# Designing a minibinder against a FeoA family protein

The target is a FeoA family protein from Intrasporangium calvum.

Target sequence: MNLIGLTRRSQPDTQPPAGSDHPSAPTPGSDRSPTLARHPLGSTVVLATPRLGTAAIRRLGELGLRSGTEVVILHRTAGRGRVIATGTTRIALDRATLDAWPAEVAR

Starting binder sequence: SIKKEIERLFREIRETFEEILRMLGEKPEGGLFVIVFDKGKFIIKIIKPDIEYTLGRKQLKRIIKKTKDKKLKRKAKRLIRLAEEFQEALPEAQ

In silico complex, binder last:
Amino acid sequence: MNLIGLTRRSQPDTQPPAGSDHPSAPTPGSDRSPTLARHPLGSTVVLATPRLGTAAIRRLGELGLRSGTEVVILHRTAGRGRVIATGTTRIALDRATLDAWPAEVAR
Amino acid sequence: SIKKEIERLFREIRETFEEILRMLGEKPEGGLFVIVFDKGKFIIKIIKPDIEYTLGRKQLKRIIKKTKDKKLKRKAKRLIRLAEEFQEALPEAQ
Repeated sequence: MNLIGLTRRSQPDTQPPAGSDHPSAPTPGSDRSPTLARHPLGSTVVLATPRLGTAAIRRLGELGLRSGTEVVILHRTAGRGRVIATGTTRIALDRATLDAWPAEVAR
Repeated sequence: SIKKEIERLFREIRETFEEILRMLGEKPEGGLFVIVFDKGKFIIKIIKPDIEYTLGRKQLKRIIKKTKDKKLKRKAKRLIRLAEEFQEALPEAQ
């Protein structure tokens, strides 16, 4: 079925790593940072790596949301989602994405 | 209040987008939901491990123009209006 006006990607997110028994050295602090769901509204934070599958990380990165990106937490949305800002871009995220994304306060 | 309006609009946009996808034969359940606003443009996405759904203003206008399904046309028009209202409800950057 062809979808008029709809952009679809079909790409499996199933890539077992060849060296999965050798994890990279963990980045200190990133696994223990509060998620985007936990920082106070109005905070400016720096994103760490989200705890999501590789395809989701890539898709969110294409939107400008990558490890090291500085964002401001602007508002709450339904279902405990939030709107964040980076530069001129405003991005509304659902709770599942926020809960998976550690961030550190930017000073 | 503006906080309750932003919460309502986010929910209604998600619901309307998912309904459009279901009418097109897709299964949006279990995906991450994202709305992006930049310079007067909007893009609405659902991201699943093996598929990504994306609709913006241009794609929605094309659906409105080409579809013979009156219910789909109404939902697409509604989604544009909801996204525009949501964008208007967001504060300006300072």

The structures and binding effects described here may be plausible, but all are computed and none is measured.

1. What follows from L24->S + I35->L, when binder L24 rests against target L3, and I35 both touches target A92 and hydrogen-bonds to it backbone to backbone? Affinity is expected to stay about the same. S24 still reaches target L3 and L35 preserves the contacts with A92, probably because leucine is a close match for isoleucine. The starting design remains the incumbent, the best so far.

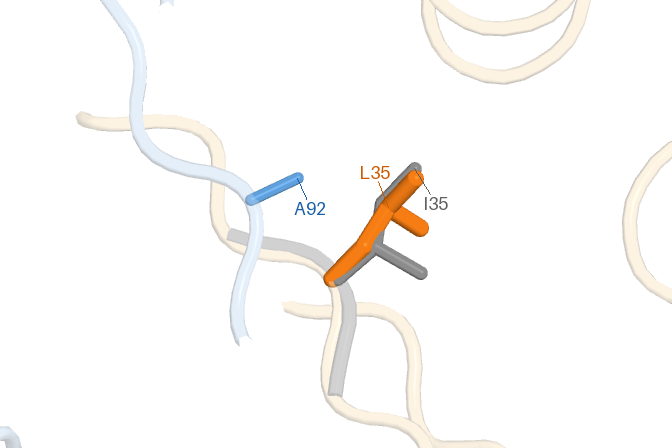
Binder I35->L beside target A92, with the old side chain gray, the new one orange and target residues blue. These views use one predicted model apiece and draw its polar contacts as dashes; the description keeps to bonds found in a majority of the models.

2. Binder loop residues G31 and K39 only graze target D94 and T88, respectively. What does G31->A + K39->Q do? No real change in affinity is expected, and the incumbent stays. The new residues are just as peripheral, which may explain the tolerance.

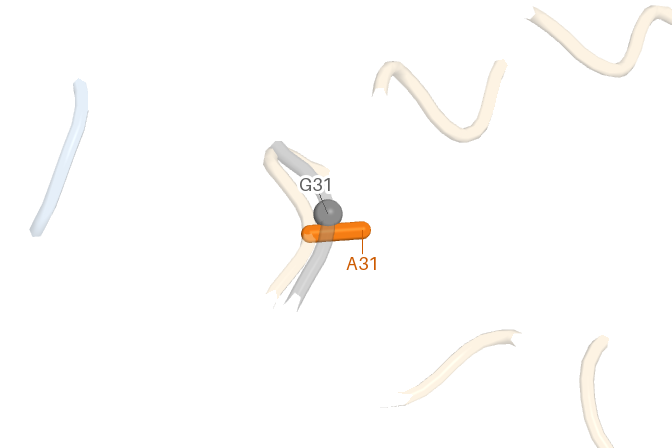
Binder G31->A, with no target residue near enough to draw.

3. How does K66->L + L90->K fare, given that binder K66 brushes target I4 and L90, in the third helix, lies against target V83 and R90? The pair is expected to reduce affinity sharply and is dropped. Neither new residue keeps a stable contact with the target. A lysine plausibly sits badly beside greasy V83 and positive R90, though the substitution at 66 may share the blame.

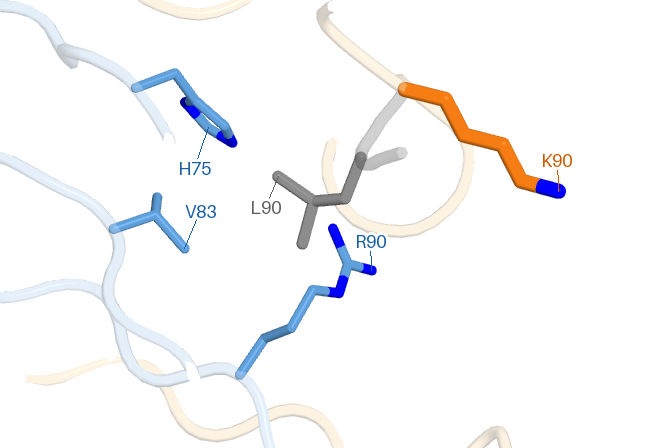
Binder L90->K with target H75, V83 and R90.

4. Binder I51, in the loop before the third strand, leans on target R8. What is the effect of I51->P? It is expected to reduce affinity, so the incumbent stands. Proline still meets R8, but neighboring binder D50 loses its backbone hydrogen bond to target Q11. The rigid ring may restrict how this loop settles.

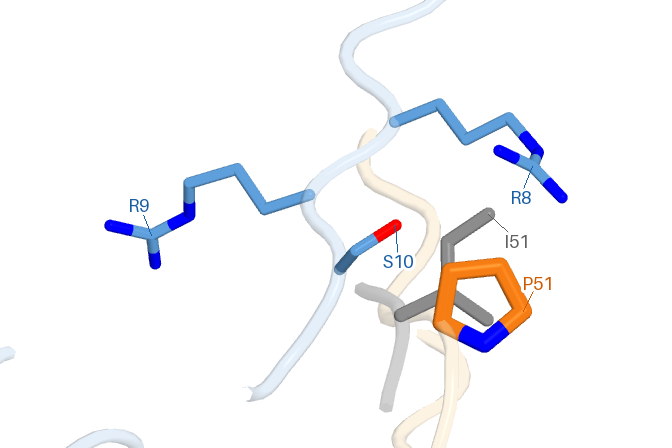
Binder I51->P with target R8, R9 and S10.

5. What happens with V36->A, where the binder's first strand sets a valine against target L63 and I91? The substitution is expected to enhance affinity, and this design becomes the incumbent. Alanine only skims target L63, R90 and I91, while binder K48 and I51 gain hydrogen bonds involving backbone with target Q11. A smaller side chain might let the binder seat differently, but the local contacts do not explain the gain.

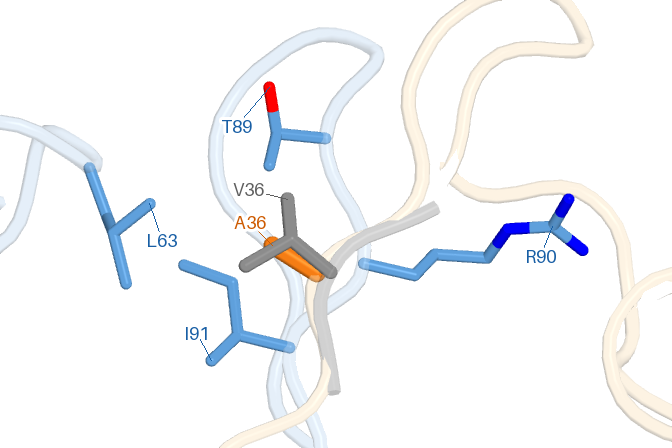
Binder V36->A with target L63, T89, R90 and I91.

6. Binder E7, in the first helix, lies on target T77 and A78, and A36 lightly touches target L63, R90 and I91. Where does E7->K + A36->V lead? Affinity is expected to be essentially unchanged, and the incumbent keeps E7 and A36. K7 adds contact with target R76, and valine again fits against L63 and I91. Either lysine offsets the return of valine, or alanine's advantage depends on its surroundings.

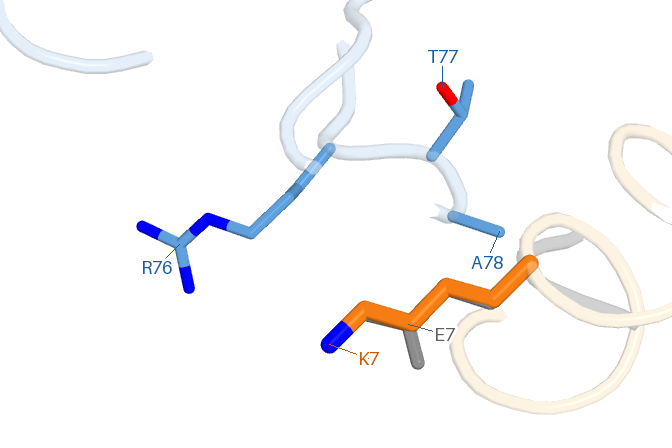
Binder E7->K with target R76, T77 and A78.

7. In the second helix, binder Q59 rests on target G5. What comes of Q59->N? The expected affinity hardly moves, and glutamine is retained. The shorter asparagine only brushes target L3, I4 and G5, suggesting that a similar polar side chain can serve without close contact.

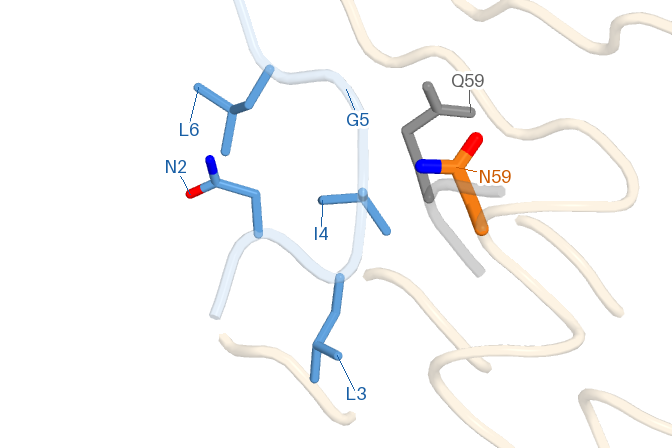
Binder Q59->N with target N2, L3, I4, G5 and L6.

8. What does F33->W do in the first strand, where binder F33 lies against target D94 and makes hydrogen bonds to it, including a backbone pairing? Tryptophan is expected to reduce affinity and is not kept. It still touches and hydrogen-bonds to D94, but the backbone-to-backbone bond disappears, as does the salt bridge from binder E26 to target R8. The larger ring may disturb the strand's alignment.

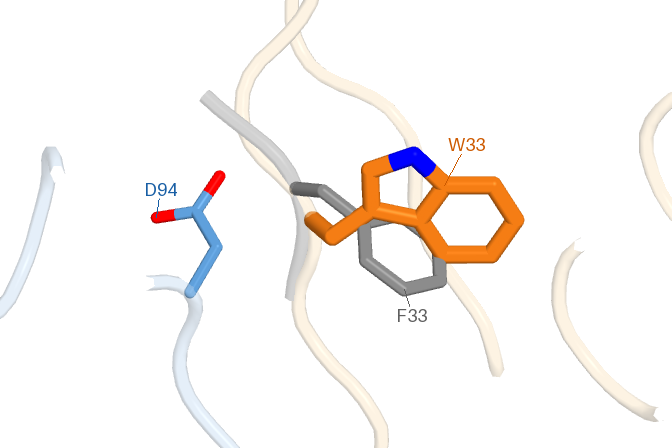
Binder F33->W with target D94.

9. Binder I51 now touches target R8 and hydrogen-bonds to target Q11, while P91 touches target H75 and hydrogen-bonds to target R90. How does I51->P + P91->E compare? Together they are expected to enhance affinity, giving a new incumbent that also carries A36. P51 stays on R8, E91 has no lasting target contact, and binder D50 trades its bond with target Q11 for one with S10. Since P51 was unfavorable in trial 4, the gain may depend on E91, perhaps through relief of proline strain in the third helix, or on the A36 background.

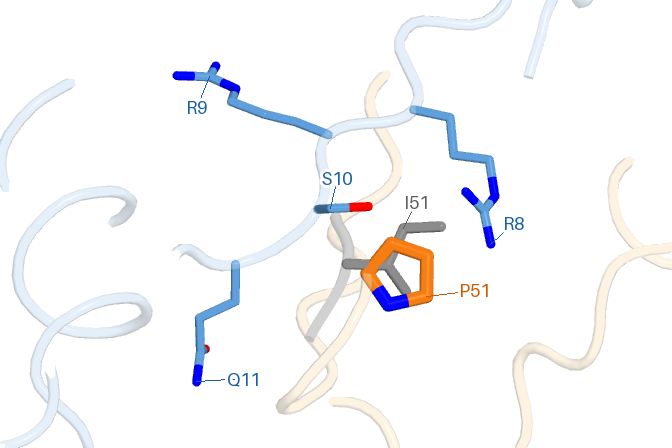
Binder I51->P with target R8, R9, S10 and Q11.

10. What is the result of R11->L + F33->R, when binder R11 grazes target A78 and F33 lies against and hydrogen-bonds to target D94? This trial is expected to reduce affinity, leaving the incumbent in place. Both new residues keep the old contacts, and R33 forms no salt bridge with D94. The contacts offer little explanation, although tryptophan's result also hints that phenylalanine suits position 33.

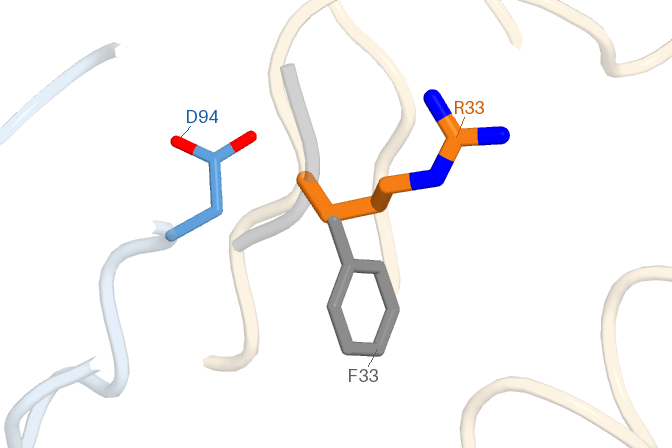
Binder F33->R with target D94.

11. Binder I35 pairs its backbone with target A92, and L90 touches target V83. What about I35->Q + L90->I? The combination is expected to reduce affinity and is set aside. Q35 keeps the backbone bond, and I90 touches target H75 as well as V83. A polar group in a hydrophobic strand position, or a beta-branched residue in a helix, could be the cost; the trial cannot separate them.

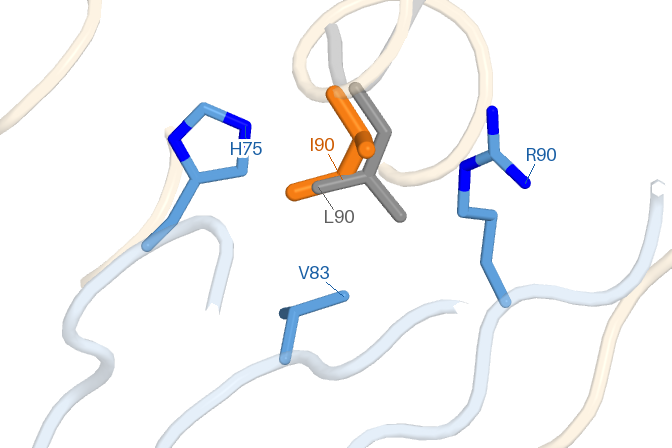
Binder L90->I with target H75, V83 and R90.

12. How does the binder respond to V34->T + T54->I, given that its V34 sits against target L93 and its T54 pairs through the backbone with target T7? A large reduction in affinity is expected, so neither is adopted. T34 touches target L63 and L93, and I54 keeps its backbone bond while adding contact with T7. Burying a hydroxyl between leucines is a plausible penalty, though I54 may contribute too.

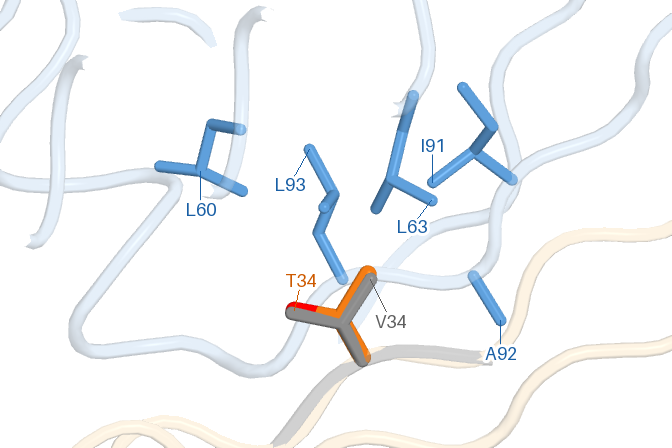
Binder V34->T with target L60, L63, I91, A92 and L93.

13. Binder D50 hydrogen-bonds to target S10, while E52 pairs its backbone with target R9 and forms salt bridges with R9 and R59. What does D50->I + E52->K bring? It is expected to reduce affinity greatly, and the incumbent holds. Neither replacement stays in touch with the target. Isoleucine lacks aspartate's hydrogen-bonding side chain, and lysine probably turns attraction to the arginines into repulsion.

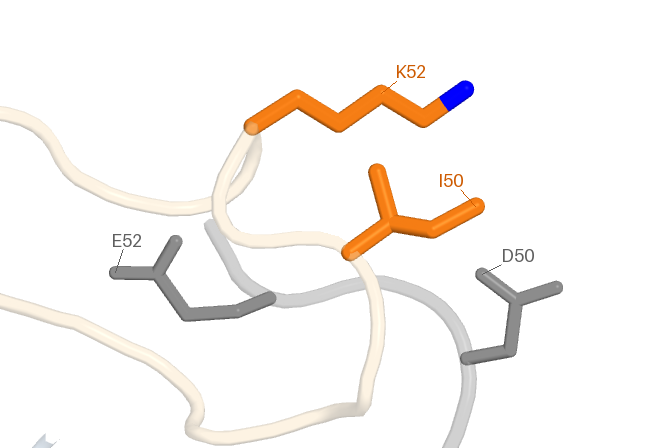
Binder E52->K + D50->I, with the old binder overlaid on the new pose and no target residue near enough to draw.

14. What happens under L32->N + P51->Y, where binder L32 contacts target L52 and A96, and P51 contacts target R8? Affinity is expected to remain similar, and the incumbent is unchanged. N32 hydrogen-bonds to target T97, perhaps compensating for the lost hydrophobic contact, while Y51 only grazes target T7 and R8. Proline appears dispensable in this combination.

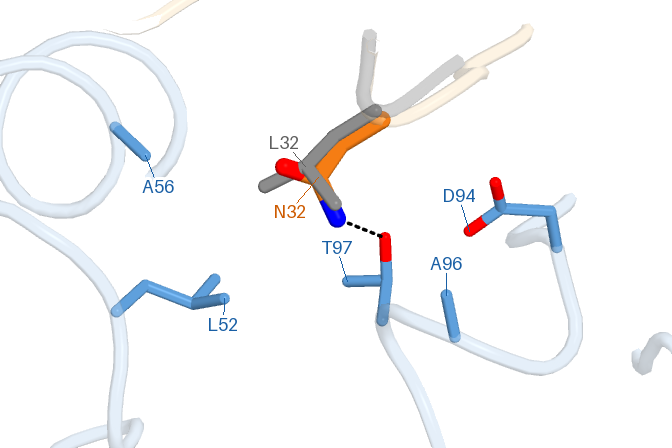
Binder L32->N with target L52, A56, D94, A96 and T97.

15. Binder L21, in the first helix, meets target L6, and L32 meets target L52 and A96. What is the outcome of L21->G + L32->F? The pair is expected to reduce affinity steeply and is discarded. F32 keeps the old contacts and adds target T97, but G21 and nearby binder L24 both lose hold of target L6. Glycine, which removes hydrophobic surface and can loosen a helix, is the likelier cause, though it is not tested alone.

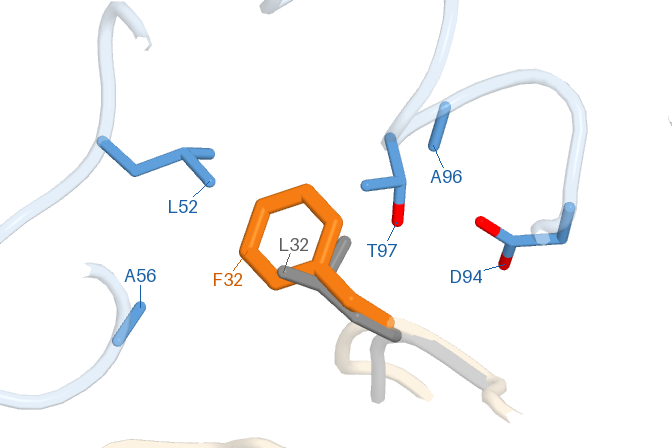
Binder L32->F with target L52, A56, D94, A96 and T97.

16. What does Q59->Y do where the binder's glutamine rests on target G5? Tyrosine is expected to reduce affinity, so Q59 stays. The ring still touches G5, but binder K66 loses contact with target I4, and binder E26 no longer lies against target R8. Since asparagine is tolerated here, the added bulk may be displacing this stretch of the target.

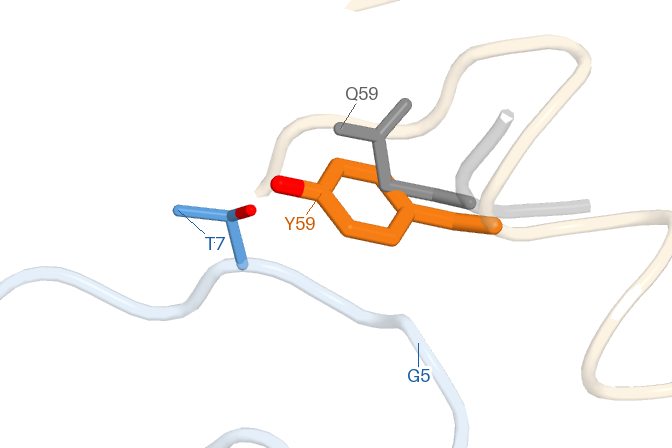
Binder Q59->Y with target G5 and T7.

17. Binder Y53, in the third strand, lies across target L6 and R8, and Q59 touches target G5. How does Y53->R + Q59->G turn out? A marked reduction in affinity is expected, and the incumbent is retained. The binder shifts on the target, and neither new residue holds a contact. Arginine may be repelled by target R8 and glycine may weaken the second helix, but their shares are unknown.

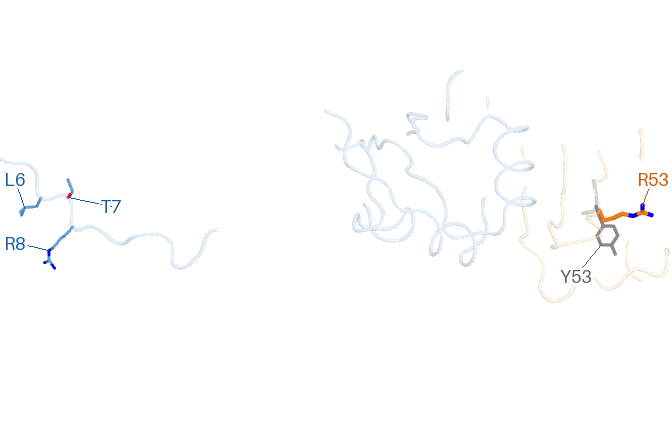
Binder Y53->R with target L6, T7 and R8.

The best design overall comes from trial 9 and carries V36->A + I51->P + P91->E. These substitutions together are expected to enhance affinity greatly over the start, and the interface is predicted with confidence.

Final binder sequence: SIKKEIERLFREIRETFEEILRMLGEKPEGGLFVIAFDKGKFIIKIIKPDPEYTLGRKQLKRIIKKTKDKKLKRKAKRLIRLAEEFQEALEEAQ

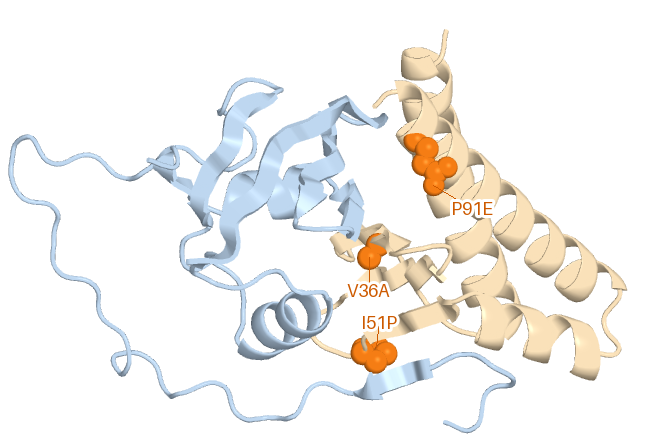
The final complex, with the target pale blue, the binder pale orange and side chains that differ from the start as orange spheres.

The predictions favor a binder that pairs backbones with separate stretches of this target: binder 33, 35 and 37 along target D94, A92 and R90, and binder 52 and 54 along target R9 and T7. Around these strands they favor hydrophobic residues, with binder V34 on target L93, L21 and aromatic Y53 on target L6, L90 on target V83, and phenylalanine at binder 33. Acidic side chains suit the target's arginines, with binder E52 facing R9 and R59 and binder E26 facing R8, while binder D50 supplies a hydrogen bond to target S10.

Alanine at binder 36 and the P51 and E91 pair are favored, though the advantages of A36 and P51 appear to depend on context. Binder 24, 31, 32 and 39 tolerate some change. The predictions argue most directly against larger rings at binder 33 and 59. With less certainty, because the substitutions come in pairs, they also argue against positive charge at binder 52, 53 or 90, polar residues at 34 or 35, and glycine at helical positions 21 and 59.